# Nanobody recognition of a MoaD/ThiS family protein

A surface rich in carboxylates poses a chemical problem: acidic groups are well solvated, so a binder that covers them must replace the hydrogen bonds they lose to water. The site considered here, on a MoaD/ThiS family protein from an unclassified Halalkaliarchaeum, combines a polar helix with acidic loops and a few hydrophobic side chains. The binder is a 126-residue nanobody, numbered sequentially rather than by an antibody scheme.

Target sequence: MPVEIRLYGRLRDAAGVKSVTRTPPEGTTVSTLLESLGKEYPELAEQLFDDDGTVRNRVIVRKNRTTLDALSVPVDDGDRIAVATQVVGGGHTPPGTGFDQ

Starting nanobody: QVQLQESGGGLVQAGGSLTLSCAVSGLTISTYAMGWFRQAPGKEREFVAAIGGAGLLAYYTDSVKGRFTISRDNAKNTVFLQMNSLKPEDTAVYYCAARQWPGVIRRGSREGYSYWGQGTQVTVSS

Predicted structure:
């Protein structure tokens, strides 16, 4: 089964699409999947990555509704990957998830 | 037992070219962003270039854009830095480093690079 990647908020705006579907090679991780999307959608890459190639602090990735602590995890057939940006609070409230649109 | 071993450094005249290699053992680099840093005498170690795990996106400090090219061969577990149009100010020890792709990485920081090589000397004479 293919993998669905859903984009939210400014990431959706930067890519110009709500979602994409891919059939990535075996051994693909979430991080390499995001890299390939950034190559395909340069304005999305600017929102995802800093100018030294690191993932921006406010990018949140969920795999099958589980928020990922690291992006080097494998992508499996039929996975749903959601990508958003969050607002990192000053300690008064939990950070927003960015998936609320 | 993770080792990053740089090679290809040496003495070269201004305007010349060198290719640095970084062979990695004990770690499969395909899940890691890889970077090159350099340290000139009396200066802080500075970012030069980085490349994503799939080799699709590359990043460069401004002073080397258009002259240096980072690349990787994941099958050989090796990273390269092609350095063209070398200038005396490129003289430095060059370090290879590996960074995991985590969710939180501060921009411009050397934090998050978990593994480092021993360095290779590049000397550019005028």
């Amino acid at each position: 089964m293919p993998v669905e990647i859903r984009l939210y908020g400014r990431l959706r705006d930067a890519a110009g699409v709500k979602s994409v579907t891919r059939t990535p090679p075996e051994g693909t991780t979430v991080s390499t999947l995001l890299e390939s999307l950034g190559k395909e959608y340069p304005e999305l890459a600017e929102q995802l990555f800093d100018d030294d190639g690191t993932v921006r602090n406010r990018v949140i990735v969920r795999k099958n509704r589980t928020t990922l602590d690291a992006l080097s995890v494998p992508v499996d057939d039929g996975d749903r990957i959601a990508v958003a940006t969050q607002v990192v609070g000053g300690g008064h409230t939990p950070p927003g998830t960015g998936f609320d649109q | 037992q993770v080792q990053l071993q740089e090679s290809g450094g040496g003495l070269v005249q201004a305007g010349g070219s060198l290719t640095l290699s970084c062979a990695v053992s004990g770690l499969t680099i395909s899940t890691y962003a890889m970077g090159w840093f350099r340290q000139a005498p009396g200066k802080e170690r500075e970012f030069v270039a980085a490349i994503g795990g799939a080799g699709l996106l590359a990043y460069y400090t401004d002073s080397v854009k258009g002259r240096f090219t980072i690349s990787r061969d994941n099958a050989k577990n090796t990273v390269f830095l092609q350095m063209n149009s070398l200038k005396p100010e490129d003289t430095a020890v060059y370090y290879c480093a590996a960074r995991q792709w985590p969710g939180v990485i501060r921009r411009g920081s050397r934090e998050g690079y978990s593994y480092w090589g021993q360095g290779t000397q590049v000397t550019v004479s005028s």

All structures and binding outcomes described here are predicted by computation, not measured. Each candidate is built from, and compared with, the best design so far, called the reference.

In the starting model, the backbone of binder residues 53 to 57, in CDR2, hydrogen bonds to Glu35 of the target helix. The binder's Tyr59 and framework Phe47 lie against the target loop around Asp52. From CDR3, Arg99 meets target Thr54, and Trp101 covers a patch that includes target Phe49 and Leu71.

## CDR2 against the helix and acidic loop

The first candidate combines G52Y in CDR2 with P102L in CDR3, and the modelled interaction gets much weaker. In the reference, the binder's Gly52 only grazes target Glu35, and Pro102 lies lightly against target Val55 and Ala70. The candidate has no reliable pose, so its contacts cannot show which larger side chain is responsible.

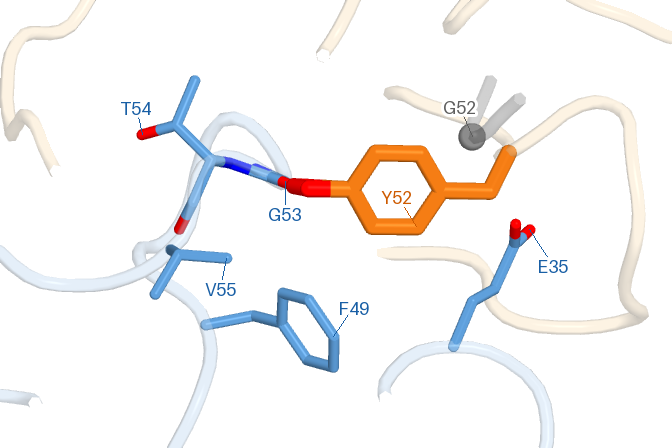
G52Y beside target Glu35, Phe49 and Gly53, with the old side chain gray, the new one orange and the target's residues blue. The close-ups each come from a single predicted structure, whose polar contacts are dashed; the text follows the consensus of the predictions, so the two can differ.

Y59S, also in CDR2, is expected to hurt severely. The binder's Tyr59 rests on target Phe49, Asp51, Asp52 and Gly53, and with serine no convincing complex forms. Serine keeps a hydroxyl but lacks the ring and its reach, which suggests that broad coverage of this loop is what matters.

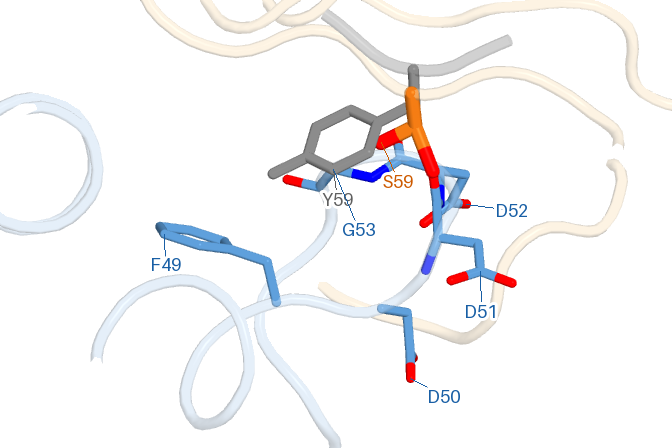
Y59S beside the target loop from Phe49 to Gly53.

Pairing G52Y with L57W also makes the modelled interaction far weaker. The binder's Leu57 fits against target Glu35, Gly38, Lys39 and Phe49 while its backbone bonds to Glu35. Two aromatic rings may overcrowd this region, but the placement is uncertain and their effects cannot be separated.

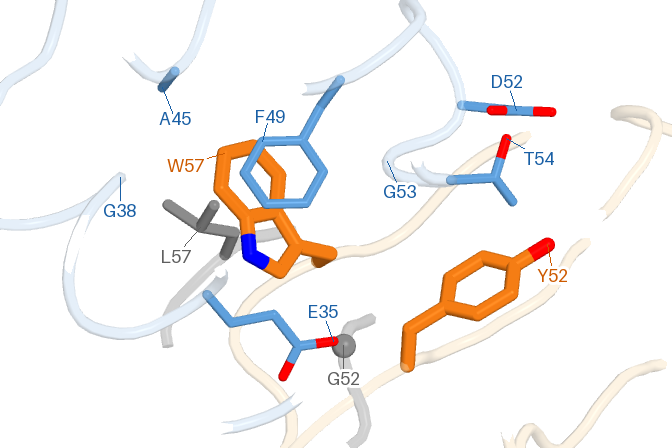
L57W and G52Y with target Glu35, Gly38, Ala45 and Phe49.

G52L is expected to help. Where glycine hardly reached the target, leucine packs against its Glu35, Phe49 and Gly53, and the binder's Ala54 also gains contact with Glu35. The aliphatic side chain appears to fill a vacant space between helix and loop without needing a polar partner. This candidate becomes the reference.

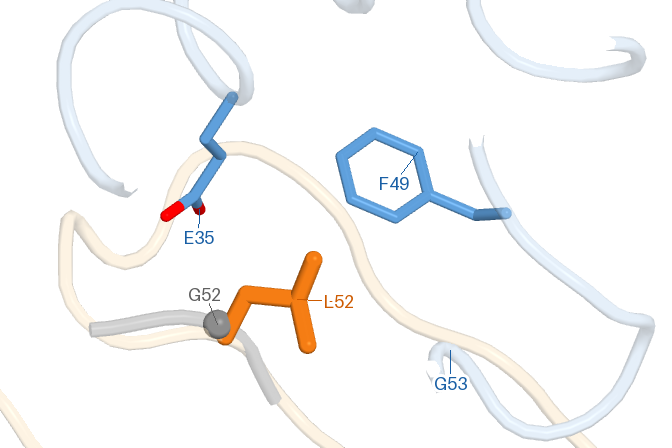
G52L among target Glu35, Phe49 and Gly53.

With L56Y, the modelled interaction weakens sharply. Tyrosine keeps the leucine's packing on target Glu35, Ser36 and Lys39, as well as its backbone hydrogen bond to Glu35. Farther away, the binder's Arg99 loses contact with target Thr54, but the local contacts do not explain so large a decline.

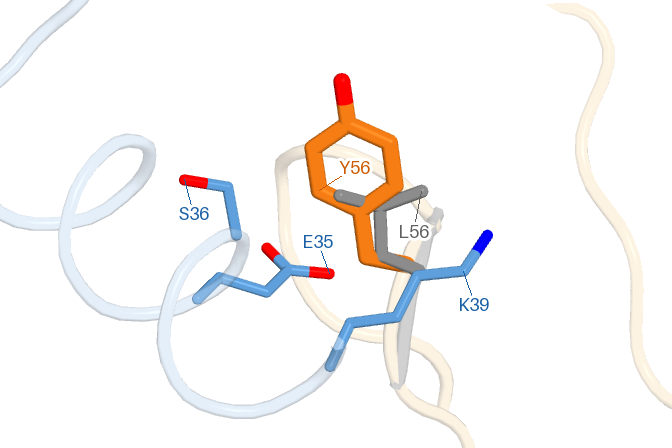
L56Y beside target Glu35, Ser36 and Lys39.

The next candidate carries A50Q in CDR2 and R99Y in CDR3, which together are expected to hurt greatly. The binder's Ala50 only brushes target Asp52, while Arg99 packs against target Thr54; afterwards, no dependable pose remains. Crowding by glutamine and loss of a positive charge near an acidic loop are both plausible causes.

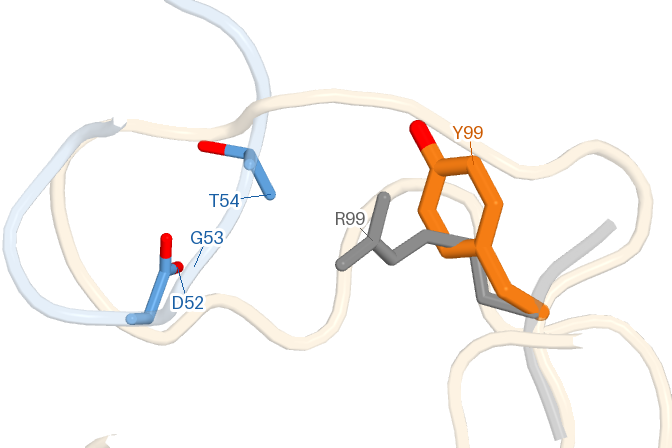
R99Y near target Asp52, Gly53 and Thr54, with the variant laid onto the earlier design's pose.

L57R leaves the modelled interaction much weaker. The leucine's seat between the target helix and Phe49 gives way to an unresolved pose. Although arginine could in principle pair with target Glu35, it would also bring charge close to Lys39 and Phe49, so a compact nonpolar side chain probably suits this position better.

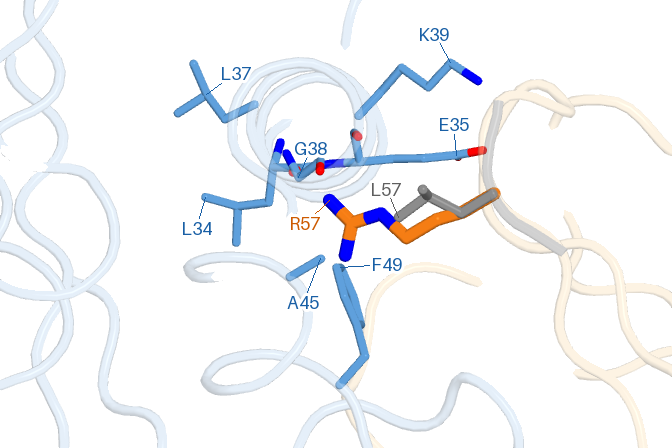
L57R near target Glu35, Gly38, Lys39 and Phe49, with the variant laid onto the earlier design's pose.

A large predicted loss follows L52Y. Leucine's contacts with target Glu35, Phe49 and Gly53 have no trustworthy counterpart, because the candidate cannot be placed with confidence. Here tyrosine is the only change, and the inference is that a space suited to leucine accommodates a long, rigid ring poorly.

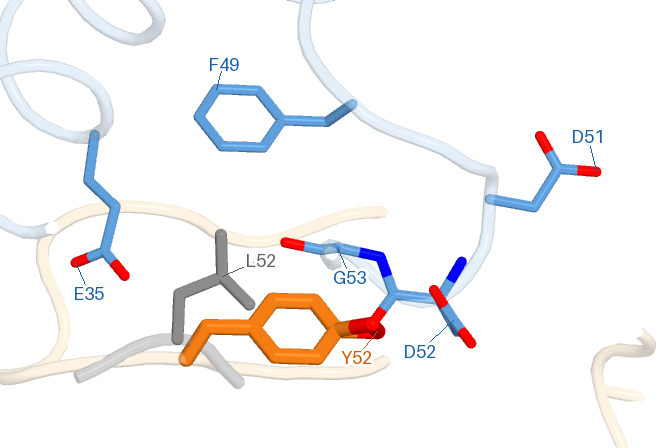
L52Y with target Glu35, Phe49, Asp52 and Gly53.

## CDR3 and the CDR2 turn

W101P and V104G, both in CDR3, together make the modelled interaction stronger. The binder's Trp101 had packed on target Ser31 and Phe49, whereas proline just reaches Ser72. Position 104 exchanges slight contact with target Asp69 for slight contact with Ala70 and Ser72. The pose shifts, and the binder's Pro102 stops packing on target Leu71.

These contacts do not account for the gain. Proline restricts a backbone and glycine frees it, so the pair may let the loop settle differently. Both changes enter the reference.

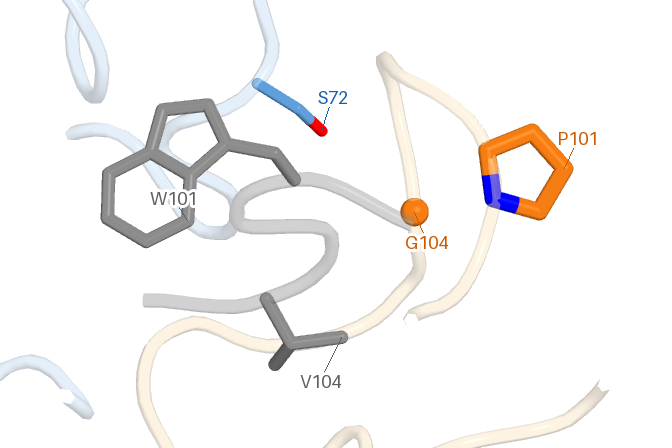
W101P and V104G near target Ser72, with the old binder laid onto the new pose.

In the CDR2 turn, A54L strengthens the modelled interaction further and is carried forward. Like alanine, leucine packs on target Thr32 and Glu35 and keeps a backbone hydrogen bond to Glu35. The partners are the same, so the benefit probably comes from covering their nonpolar carbons more fully.

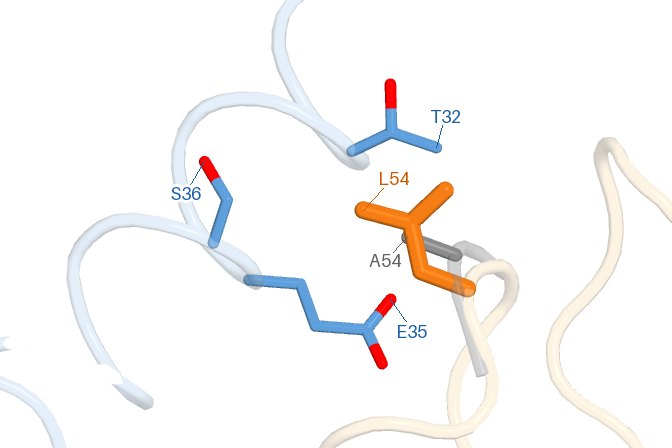
A54L beside target Thr32, Glu35 and Ser36.

The combination of L52G, L56D and G103L is expected to hurt badly, and it yields no credible pose. It removes the leucine that packs on target Phe49, puts a carboxylate where Leu56 lay against target Glu35, and adds bulk where the binder's Gly103 skims target Asp69, Ala70 and Leu71. The earlier G52L result implicates the first change, though charge repulsion and crowding may contribute.

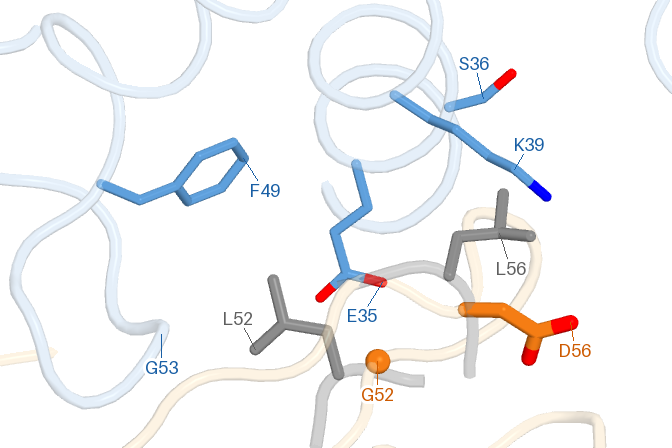
L56D and L52G with target Glu35, Ser36, Lys39 and Phe49.

G53P, P102T and I105T are together expected to help. In CDR2, position 53 trades its backbone hydrogen bond to target Glu35 for proline packing on Thr32. In CDR3, Thr102 lacks the backbone bond that Pro102 made with target Leu71 and only lightly meets that loop, but the pose shifts and the binder's Pro101 takes over the bond. Position 105 gives up packing on target Ile60 for faint contact with Asn57.

A stiffer turn and a reseated CDR3 could explain the result, although no single change can be credited. All three pass into the reference.

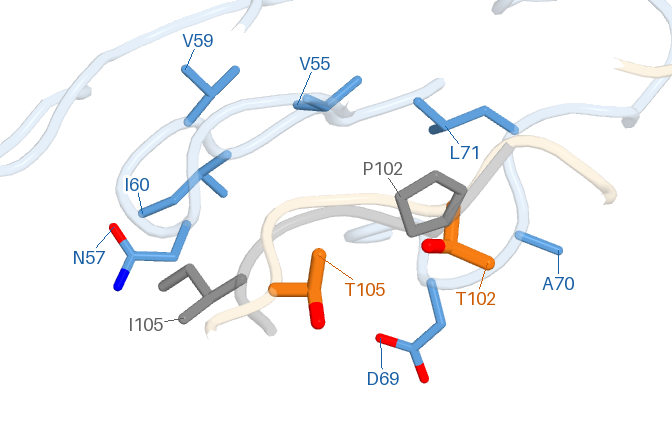
P102T and I105T near target Asn57, Ile60, Asp69 and Leu71.

For L56D, A58T and T102L, the modelled interaction becomes far weaker and the pose is no longer well defined. In the reference, the binder's Leu56 packs on target Glu35 and Lys39, Ala58 has no persistent contact, and Thr102 sits loosely by target Val55 and residues 69 to 71. Aspartate beside Glu35 is again a suspect, but it is never tested alone.

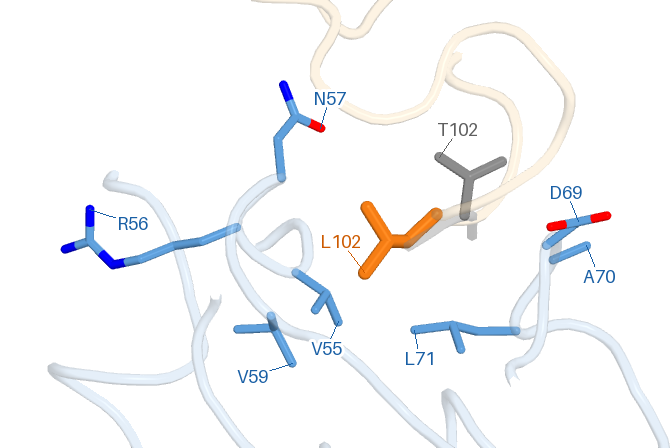
T102L near target Val55, Asp69, Ala70 and Leu71.

## CDR2 around Phe49 and Glu35

L52Y, P53I and S109R are jointly expected to hurt substantially. The binder's Tyr52 keeps the leucine's partners, Ile53 stays on target Thr32 and restores a backbone bond to Glu35, and position 109 in CDR3 makes no lasting contact before or after. Elsewhere, the binder's Phe47 gains target Asp51, and Tyr113 bonds to the backbone of target Asp52. However, Tyr59 loses that aspartate and Pro101 loses its bond to target Leu71. The new contacts apparently fail to compensate for the displaced ones.

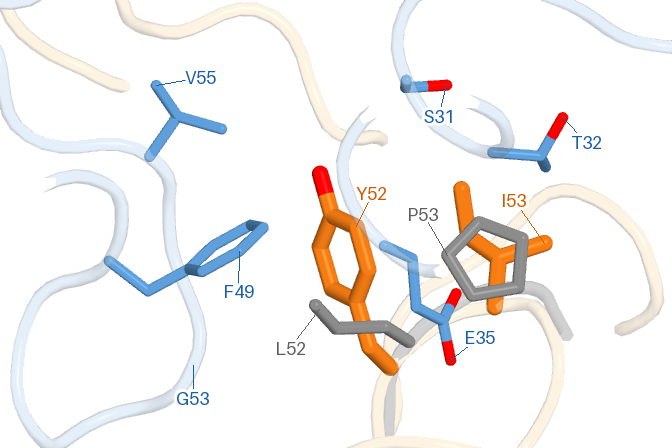
L52Y and P53I with target Thr32, Glu35, Phe49 and Gly53.

On its own in this reference, L52Y makes the modelled interaction much weaker. Tyrosine retains contact with target Glu35, Phe49 and Gly53, reaches Thr54, and hydrogen bonds to the target's Gly53 backbone. Meanwhile, the binder's Leu57 loses target Lys39 and Tyr59 loses target Asp52. The ring seems to gain its contacts by unseating its neighbours, consistent with the poor showing of every candidate that has tyrosine here.

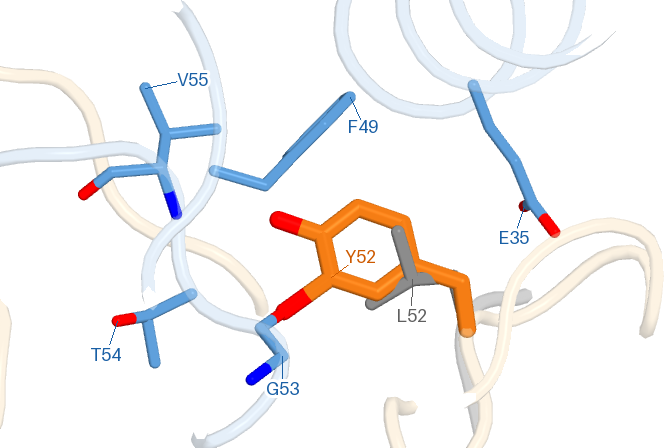
L52Y among target Glu35, Phe49, Gly53 and Thr54.

G55P is expected to hurt heavily. The binder's Gly55 forms a backbone hydrogen bond to target Glu35, and the proline candidate finds no reliable pose. Proline has no amide hydrogen to donate and cannot adopt many glycine conformations, so it probably disrupts the turn. Its acceptance at position 53 evidently does not extend along the loop.

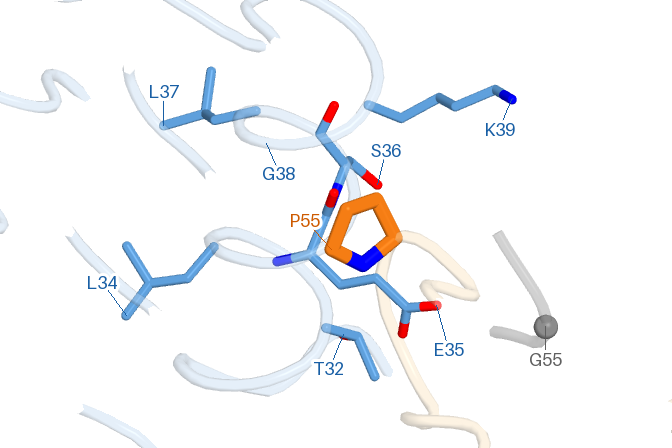
G55P beside target Glu35 and its helix, with the variant laid onto the earlier design's pose.

## What the target asks of a binder

The best design is the reference completed by G53P, P102T and I105T, which also carries G52L, A54L, W101P and V104G. Its modelled interaction is far stronger than that of the starting nanobody, and its interface is predicted with confidence.

Final nanobody: QVQLQESGGGLVQAGGSLTLSCAVSGLTISTYAMGWFRQAPGKEREFVAAILPLGLLAYYTDSVKGRFTISRDNAKNTVFLQMNSLKPEDTAVYYCAARQPTGGTRRGSREGYSYWGQGTQVTVSS

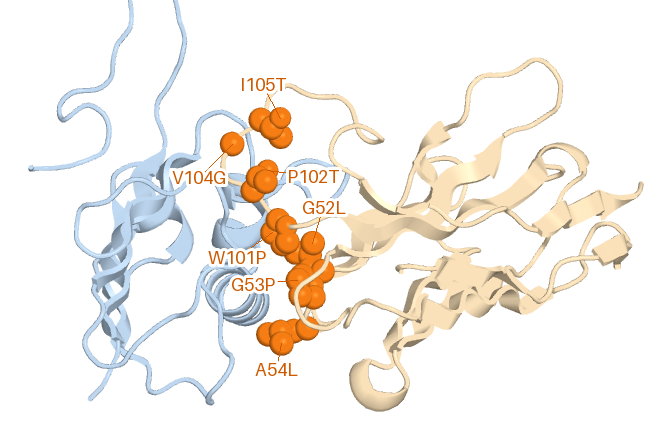
The whole final complex, with the target pale blue, the binder pale orange and side chains that differ from the start as orange spheres.

The predictions favor a binder that holds target Glu35 with backbone hydrogen bonds from positions 54 to 57, keeps glycine at 55, and surrounds the glutamate with leucines at 52, 54, 56 and 57. Leu52, Leu57 and the aromatic ring of Tyr59 converge on target Phe49, while Phe47 and Arg99 rest against the adjoining loop. At the other edge, backbone bonds join the binder's Thr31, Pro101 and Gly103 to target Ser72, Leu71 and Asp69, respectively. Compact CDR3 residues and Pro53 suit this arrangement, though their evidence comes only from combined changes.

The predictions argue against tyrosine at binder positions 52 or 56, proline at 55, arginine at 57 and serine at 59. Aspartate at 56, tryptophan at 57 and leucine at 102 or 103 are also suspect, but appear only alongside other changes. Overall, the models favor moderately sized nonpolar side chains that fill gaps while leaving the backbone free to bond to the target.